# Fitting a minibinder to a peptidase C39 domain

How do you cover a greasy patch when it is ringed with charges? This site mixes aromatic and aliphatic side chains with acids and bases. A binder has to bury the former while leaving the latter a partner or access to water.

Our target is a peptidase C39 domain-containing protein from Enterobacterales: MKIIMLMFLLITNISYAYNTNIKDWNRITKNNDIIKQTTDFSCGPASLSLILKKEKNIDVKEMDIISDILYRSEKGTEIEKIDNGFSLLDLKKSAERIGVKMKGVRYNDIEKEKIKTPSIILLEGKNYSHFVVLDYIDTKYATILDPEKGIYHFPLYKLKSIWKGYSLVIGDI

We start from this helical minibinder of 65 residues: SDFSGYPPEERERLETEAALRISANMDIHMAAENDGELARLLAAVEDPDIRHVTEILVAAIKARQ

Every structure and outcome you will see is computed, so the binding effects are plausible forecasts rather than measurements.

The binder's first helix lies along target D64, S67, Y71 and R72. Its third runs from target K75 past L70 to F41. Each trial mutates the binder and compares the result with the template, our best design up to that point.

## Trial 1: I22R and V53L

Binder I22 rests against target D64 and S67, with a backbone hydrogen bond to D64. V53 nestles among target S67, L70 and Y71. The predicted verdict on I22R and V53L: binding is much worse.

No reliable pose emerges. Both side chains grow, so crowding is plausible, but we cannot say which matters.

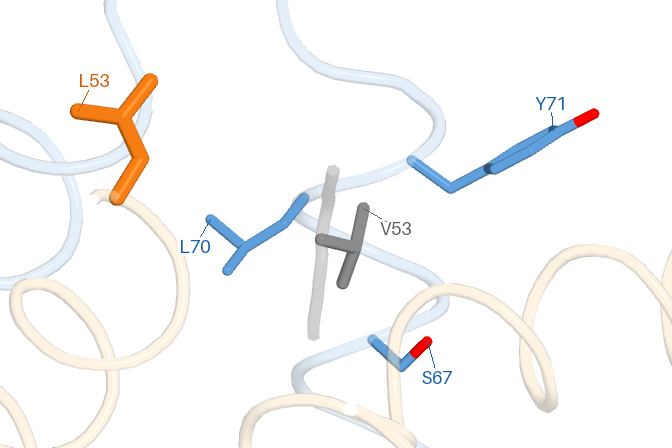
V53L, overlaid on the template's pose near target S67, L70 and Y71, with the old side chain gray, the new one orange and target residues blue. In every panel, a dashed line is a polar contact in that particular model; only those that persist from model to model count as bonds in the text.

## Trial 2: T16S and A63R

Binder T16 hydrogen-bonds to target R72 and touches R97, while A63 has no lasting contact. With T16S and A63R, the binder is predicted to grip worse.

S16 loses touch with the target, and the new arginine only grazes target I79 and D83. Binder E15 also lets go of target Y71 and R72. The first helix seems to loosen, though neither mutation is isolated.

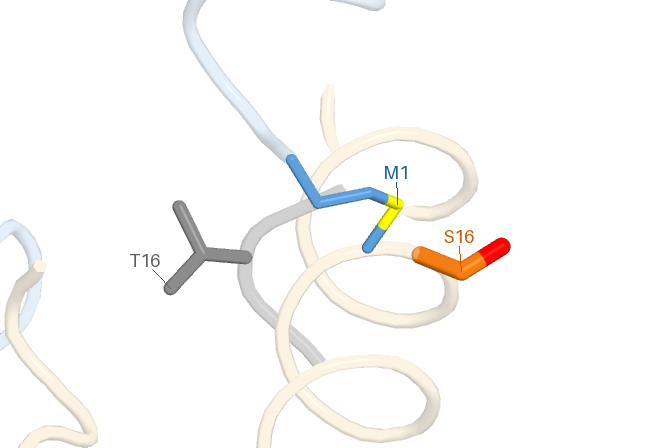
T16S, with the old binder overlaid on the new pose and target M1 drawn.

## Trial 3: E12M and I56S

Binder E12 touches target R97 and hydrogen-bonds through its backbone to R72. I56 lies against target E78 and I79. Here is the call for E12M and I56S: predicted binding is down.

The pose shifts, M12 finds no partner, and S56 reaches only E78. Binder E15 and T16 lose their links to R72. Removing an acid near arginines could hurt, as could shrinking a hydrophobic side chain.

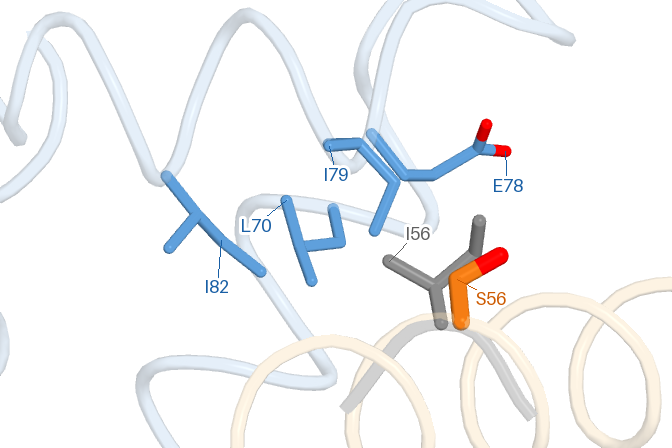
I56S, shown with target L70, E78, I79 and I82.

## Trial 4: V53Y and R64Y

Back to binder V53, beside target L70 and Y71. Binder R64 lies against target F41 and forms salt bridges with D40 and D83. For V53Y and R64Y, the computed verdict is a large loss of binding.

The complex cannot be placed with confidence. Tyrosine may be too bulky at 53, and at 64 it offers the aspartates no positive charge.

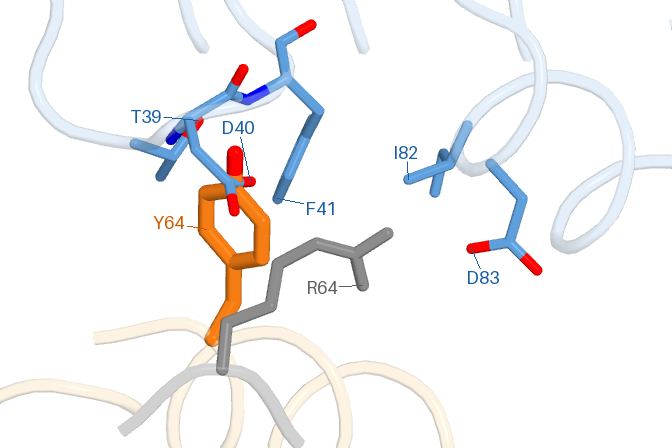
R64Y, overlaid on the template's pose near target T39, D40, F41, I82 and D83.

## Trial 5: E12M and S23A

Binder E12 sits by target R72 and R97. S23 touches target K61 and hydrogen-bonds to D64 through both side chain and backbone. With E12M and S23A, we expect a weaker grip.

Neither new residue keeps a contact, and binder T16 and A19 lose their hydrogen bonds to target R72 and S67. Alanine lacks the hydroxyl that suits an aspartate, but E12M may share the blame.

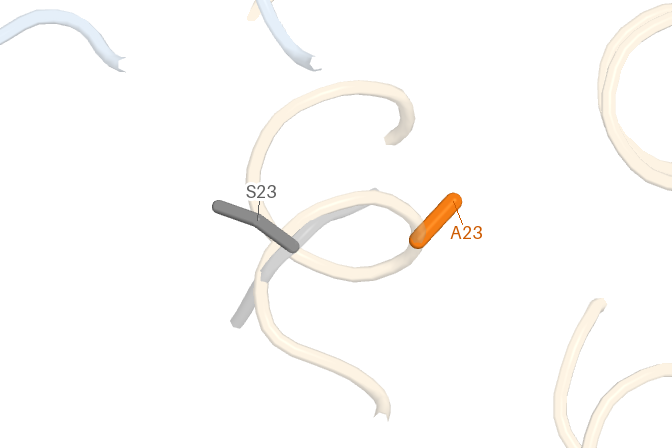
S23A, with the old binder overlaid on the new pose and no target residue close enough to draw.

## Trial 6: I28W and V53H

Binder I28 touches target M63, and V53 sits among target S67, L70 and Y71. The call for I28W and V53H: predicted binding is sharply down.

There is no trustworthy pose to inspect. Histidine brings a polar ring to a largely greasy spot, and tryptophan adds bulk, so either may fit poorly.

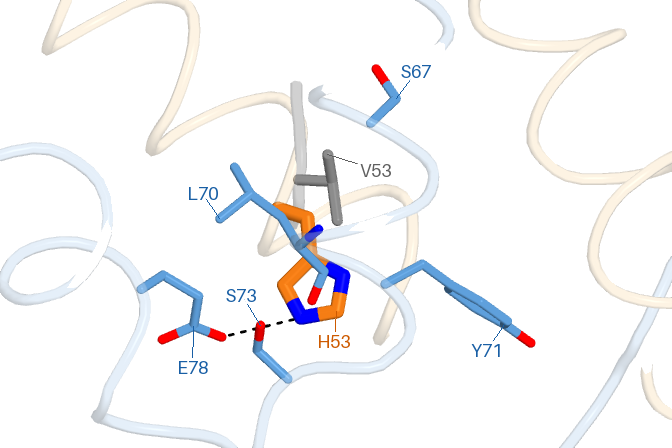
V53H, shown with target S67, L70, Y71, S73 and E78.

## Trial 7: E15D and D49E

Both binder acids touch target Y71. E15 forms a salt bridge with target R72, and D49 with K75. The modelled verdict on E15D and D49E: binding worsens.

E49 keeps both contacts, but D15 keeps none. The pose shifts, and binder T16 loses its hydrogen bond to R72. The charges are unchanged, so I suspect reach: aspartate is one methylene shorter than glutamate.

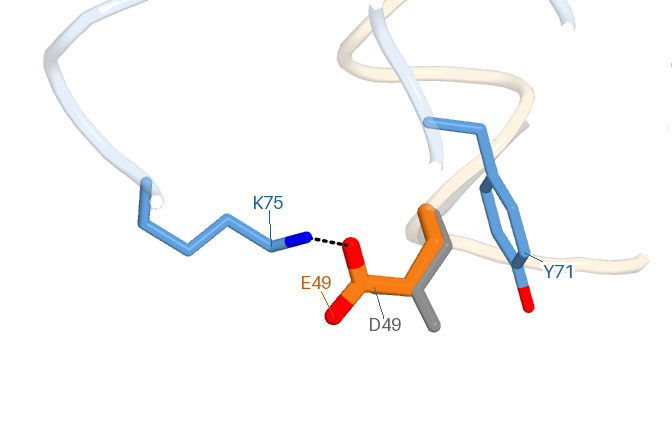
D49E, shown with target Y71 and K75.

## Trial 8: I56H and A60V

Binder I56 meets target E78 and I79, while A60 tucks against target F41 and I82. With I56H and A60V, the predicted grip is far weaker.

The model settles on no dependable arrangement. Valine may overfill the space at 60, or histidine may be a poor neighbor for I79.

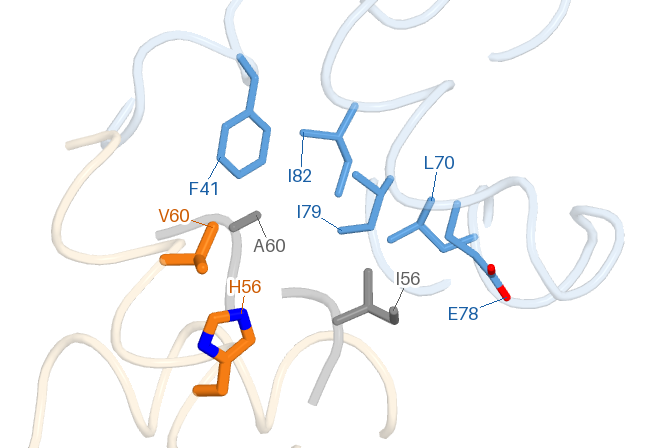
I56H and A60V, overlaid on the template's pose near target F41, L70, E78, I79 and I82.

## Trial 9: T16S and E33P

Binder T16, again, hydrogen-bonds to target R72 and touches R97. E33 sits in a loop with no persistent target contact. The call for T16S and E33P: predicted binding is sharply up, and this becomes the template.

S16 keeps the hydrogen bond, and binder E12 gains a salt bridge to R72. Binder A18 and I22 now meet target Y71, while A19 leaves it. P33 stays off the target.

Remember that T16S also appears in the unfavorable trial 2, so its partner matters. Proline may stiffen the loop and help position the helices, but that is an inference.

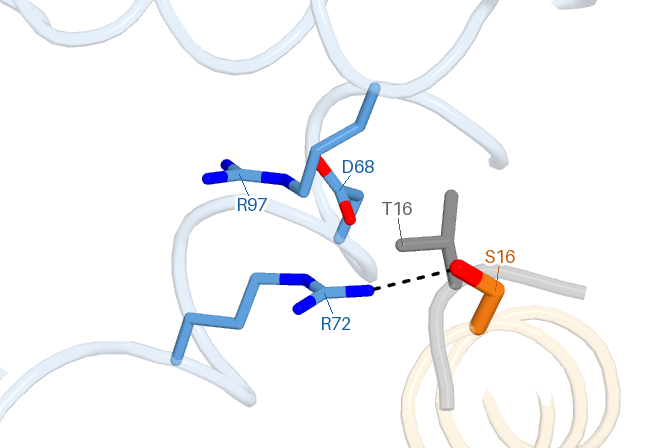
T16S, shown with target D68, R72 and R97.

## Trial 10: E15K and I50E

Binder E15 touches target Y71 and pairs with R72, while I50 only brushes Y71. The predicted verdict on E15K and I50E: binding improves, and both mutations join the template.

K15 lies along Y71 and R72, and E50 still just brushes Y71. Binder V53 regains contact with Y71, and E12 adds a backbone hydrogen bond to R72.

Notice that a salt bridge has given way to neighboring positive charges. The contacts do not fully explain the gain. Perhaps length matters more than charge at 15, since lysine and glutamate both reach Y71 where aspartate does not.

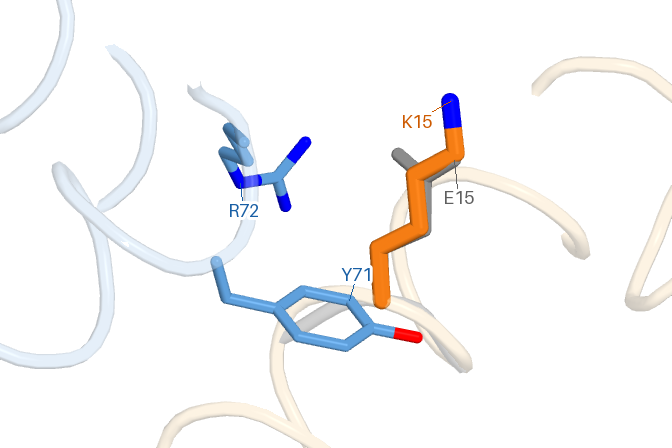
E15K, shown with target Y71 and R72.

## Trial 11: E12V and L20R

Binder E12 now holds target R72 by a salt bridge and a backbone hydrogen bond. L20 rests against target D64. With E12V and L20R, the binder is expected to hold on far less well.

V12 keeps the backbone bond and touches target R97, but the salt bridge goes, as does binder S16's hydrogen bond to R72. R20 never engages D64. Losing the acid probably matters, though L20R may contribute.

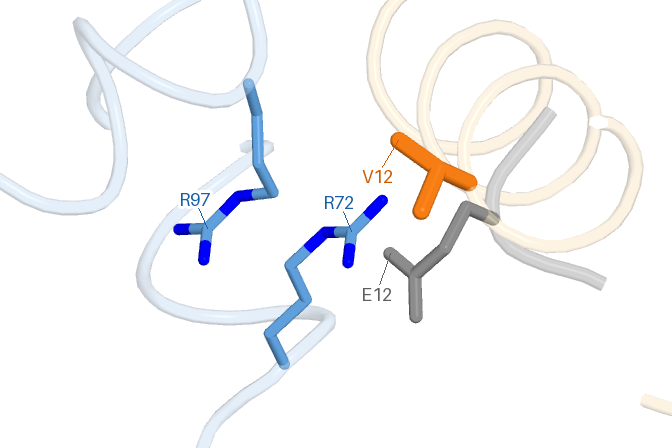
E12V, shown with target R72 and R97.

## Trial 12: E50Y and R64H

Binder E50 skims target Y71, and R64 bridges target D40 and D83 beside F41. Here is the call for E50Y and R64H: computed binding falls steeply.

No convincing pose remains. Histidine is shorter than arginine and mostly neutral, so, like tyrosine, it probably cannot satisfy those acids. The effect of E50Y is not separable.

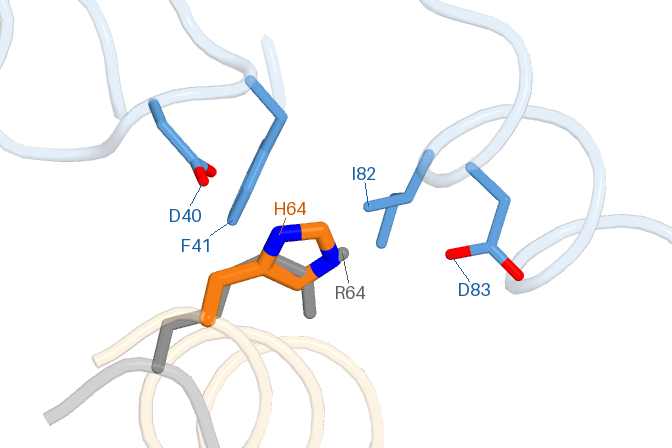
R64H, shown with target D40, F41, I82 and D83.

## Trial 13: H52S and V53I

Binder H52 touches target K75 and hydrogen-bonds to E78. V53 contacts target L70 and Y71. For H52S and V53I, the predicted verdict is much poorer binding.

The placement becomes uncertain. Serine may fall short of E78, and even isoleucine's extra carbon may be too much at 53. That fits the larger residues tried there, although each comes with a second mutation.

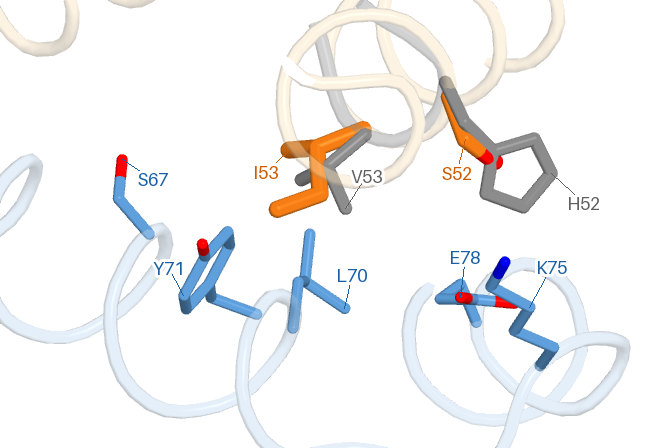
V53I and H52S, shown with target S67, L70, Y71, K75 and E78.

## Trial 14: F3L and E12F

Binder F3, in a loop, grazes target Y71, and E12 pairs with target R72. With F3L and E12F, the modelled grip weakens.

L3 makes no regular contact. F12 lies against target R97 and I98 but gives up R72. The new hydrophobic contact apparently fails to repay the lost polar ones, consistent with methionine and valine here.

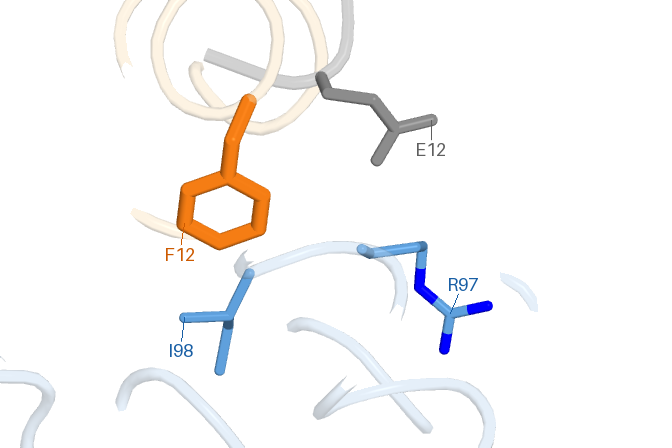
E12F, with the old binder overlaid on the new pose near target R97 and I98.

## Trial 15: A18V and S23G

Binder A18 sits against target Y71. S23 touches target M63 and hydrogen-bonds to both the side chain and backbone of D64. The call for A18V and S23G: predicted binding drops a long way.

We get no credible pose. Glycine, like alanine, removes the hydroxyl, and it also tends to destabilize helices. Valine may crowd Y71.

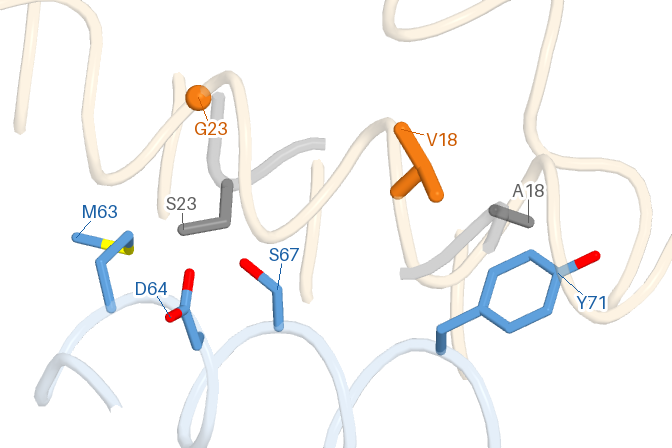
S23G and A18V, overlaid on the template's pose near target M63, D64, S67 and Y71.

## Trial 16: K15D and I22L

Binder K15 lies along target Y71 and R72, and I22 meets target S67 and Y71. The computed verdict on K15D and I22L: binding is far worse.

The pose is unresolved. Aspartate should attract R72 but may again be too short, while leucine's different branching could disturb the fit at Y71.

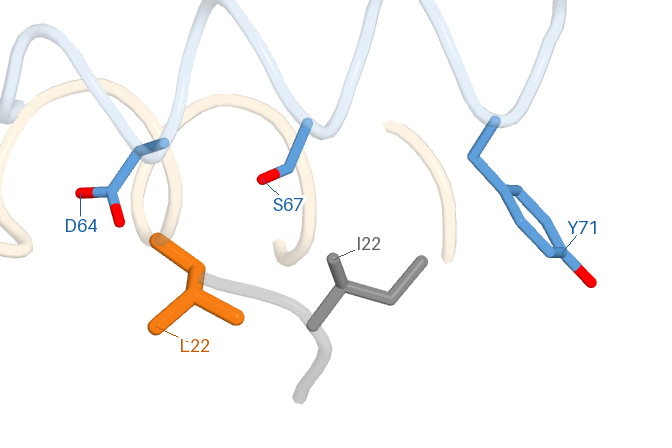
I22L, overlaid on the template's pose near target D64, S67 and Y71.

## What this target wants

The best design overall comes from trial 10 and carries E15K, T16S, E33P and I50E: SDFSGYPPEERERLKSEAALRISANMDIHMAAPNDGELARLLAAVEDPDERHVTEILVAAIKARQ

Its interface is confidently modelled, and it is predicted to bind far better than the start.

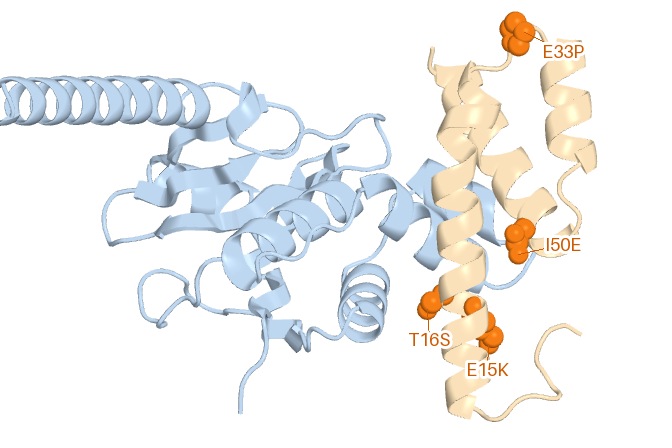
The whole final complex, with the target pale blue, the binder pale orange and side chains that differ from the start as orange spheres.

Our mutations come in pairs, so single-position preferences remain inferences. In the middle, the predictions favor a close, nonpolar fit: binder A18, I22 and V53 around target Y71, with I56 beside E78. Binder L57 and I61, never varied, cover target F41, and A60 meets I82.

Around that core, they favor well-placed polar groups. Keep an acid at binder 12 and a hydroxyl at 16 for target R72, and serine at 23 for target D64. Keep an acid at 49 for target K75, histidine at 52 for E78, and arginine at 64 for D40 and D83. Position 15 seems to need length, and proline at 33 and glutamate at 50 belong to the favored combination without a clear interface role.

The predictions argue against enlarging binder 53, shortening 15 to aspartate, and trading the polar groups at 12, 23 or 64 for side chains that cannot make the same bonds.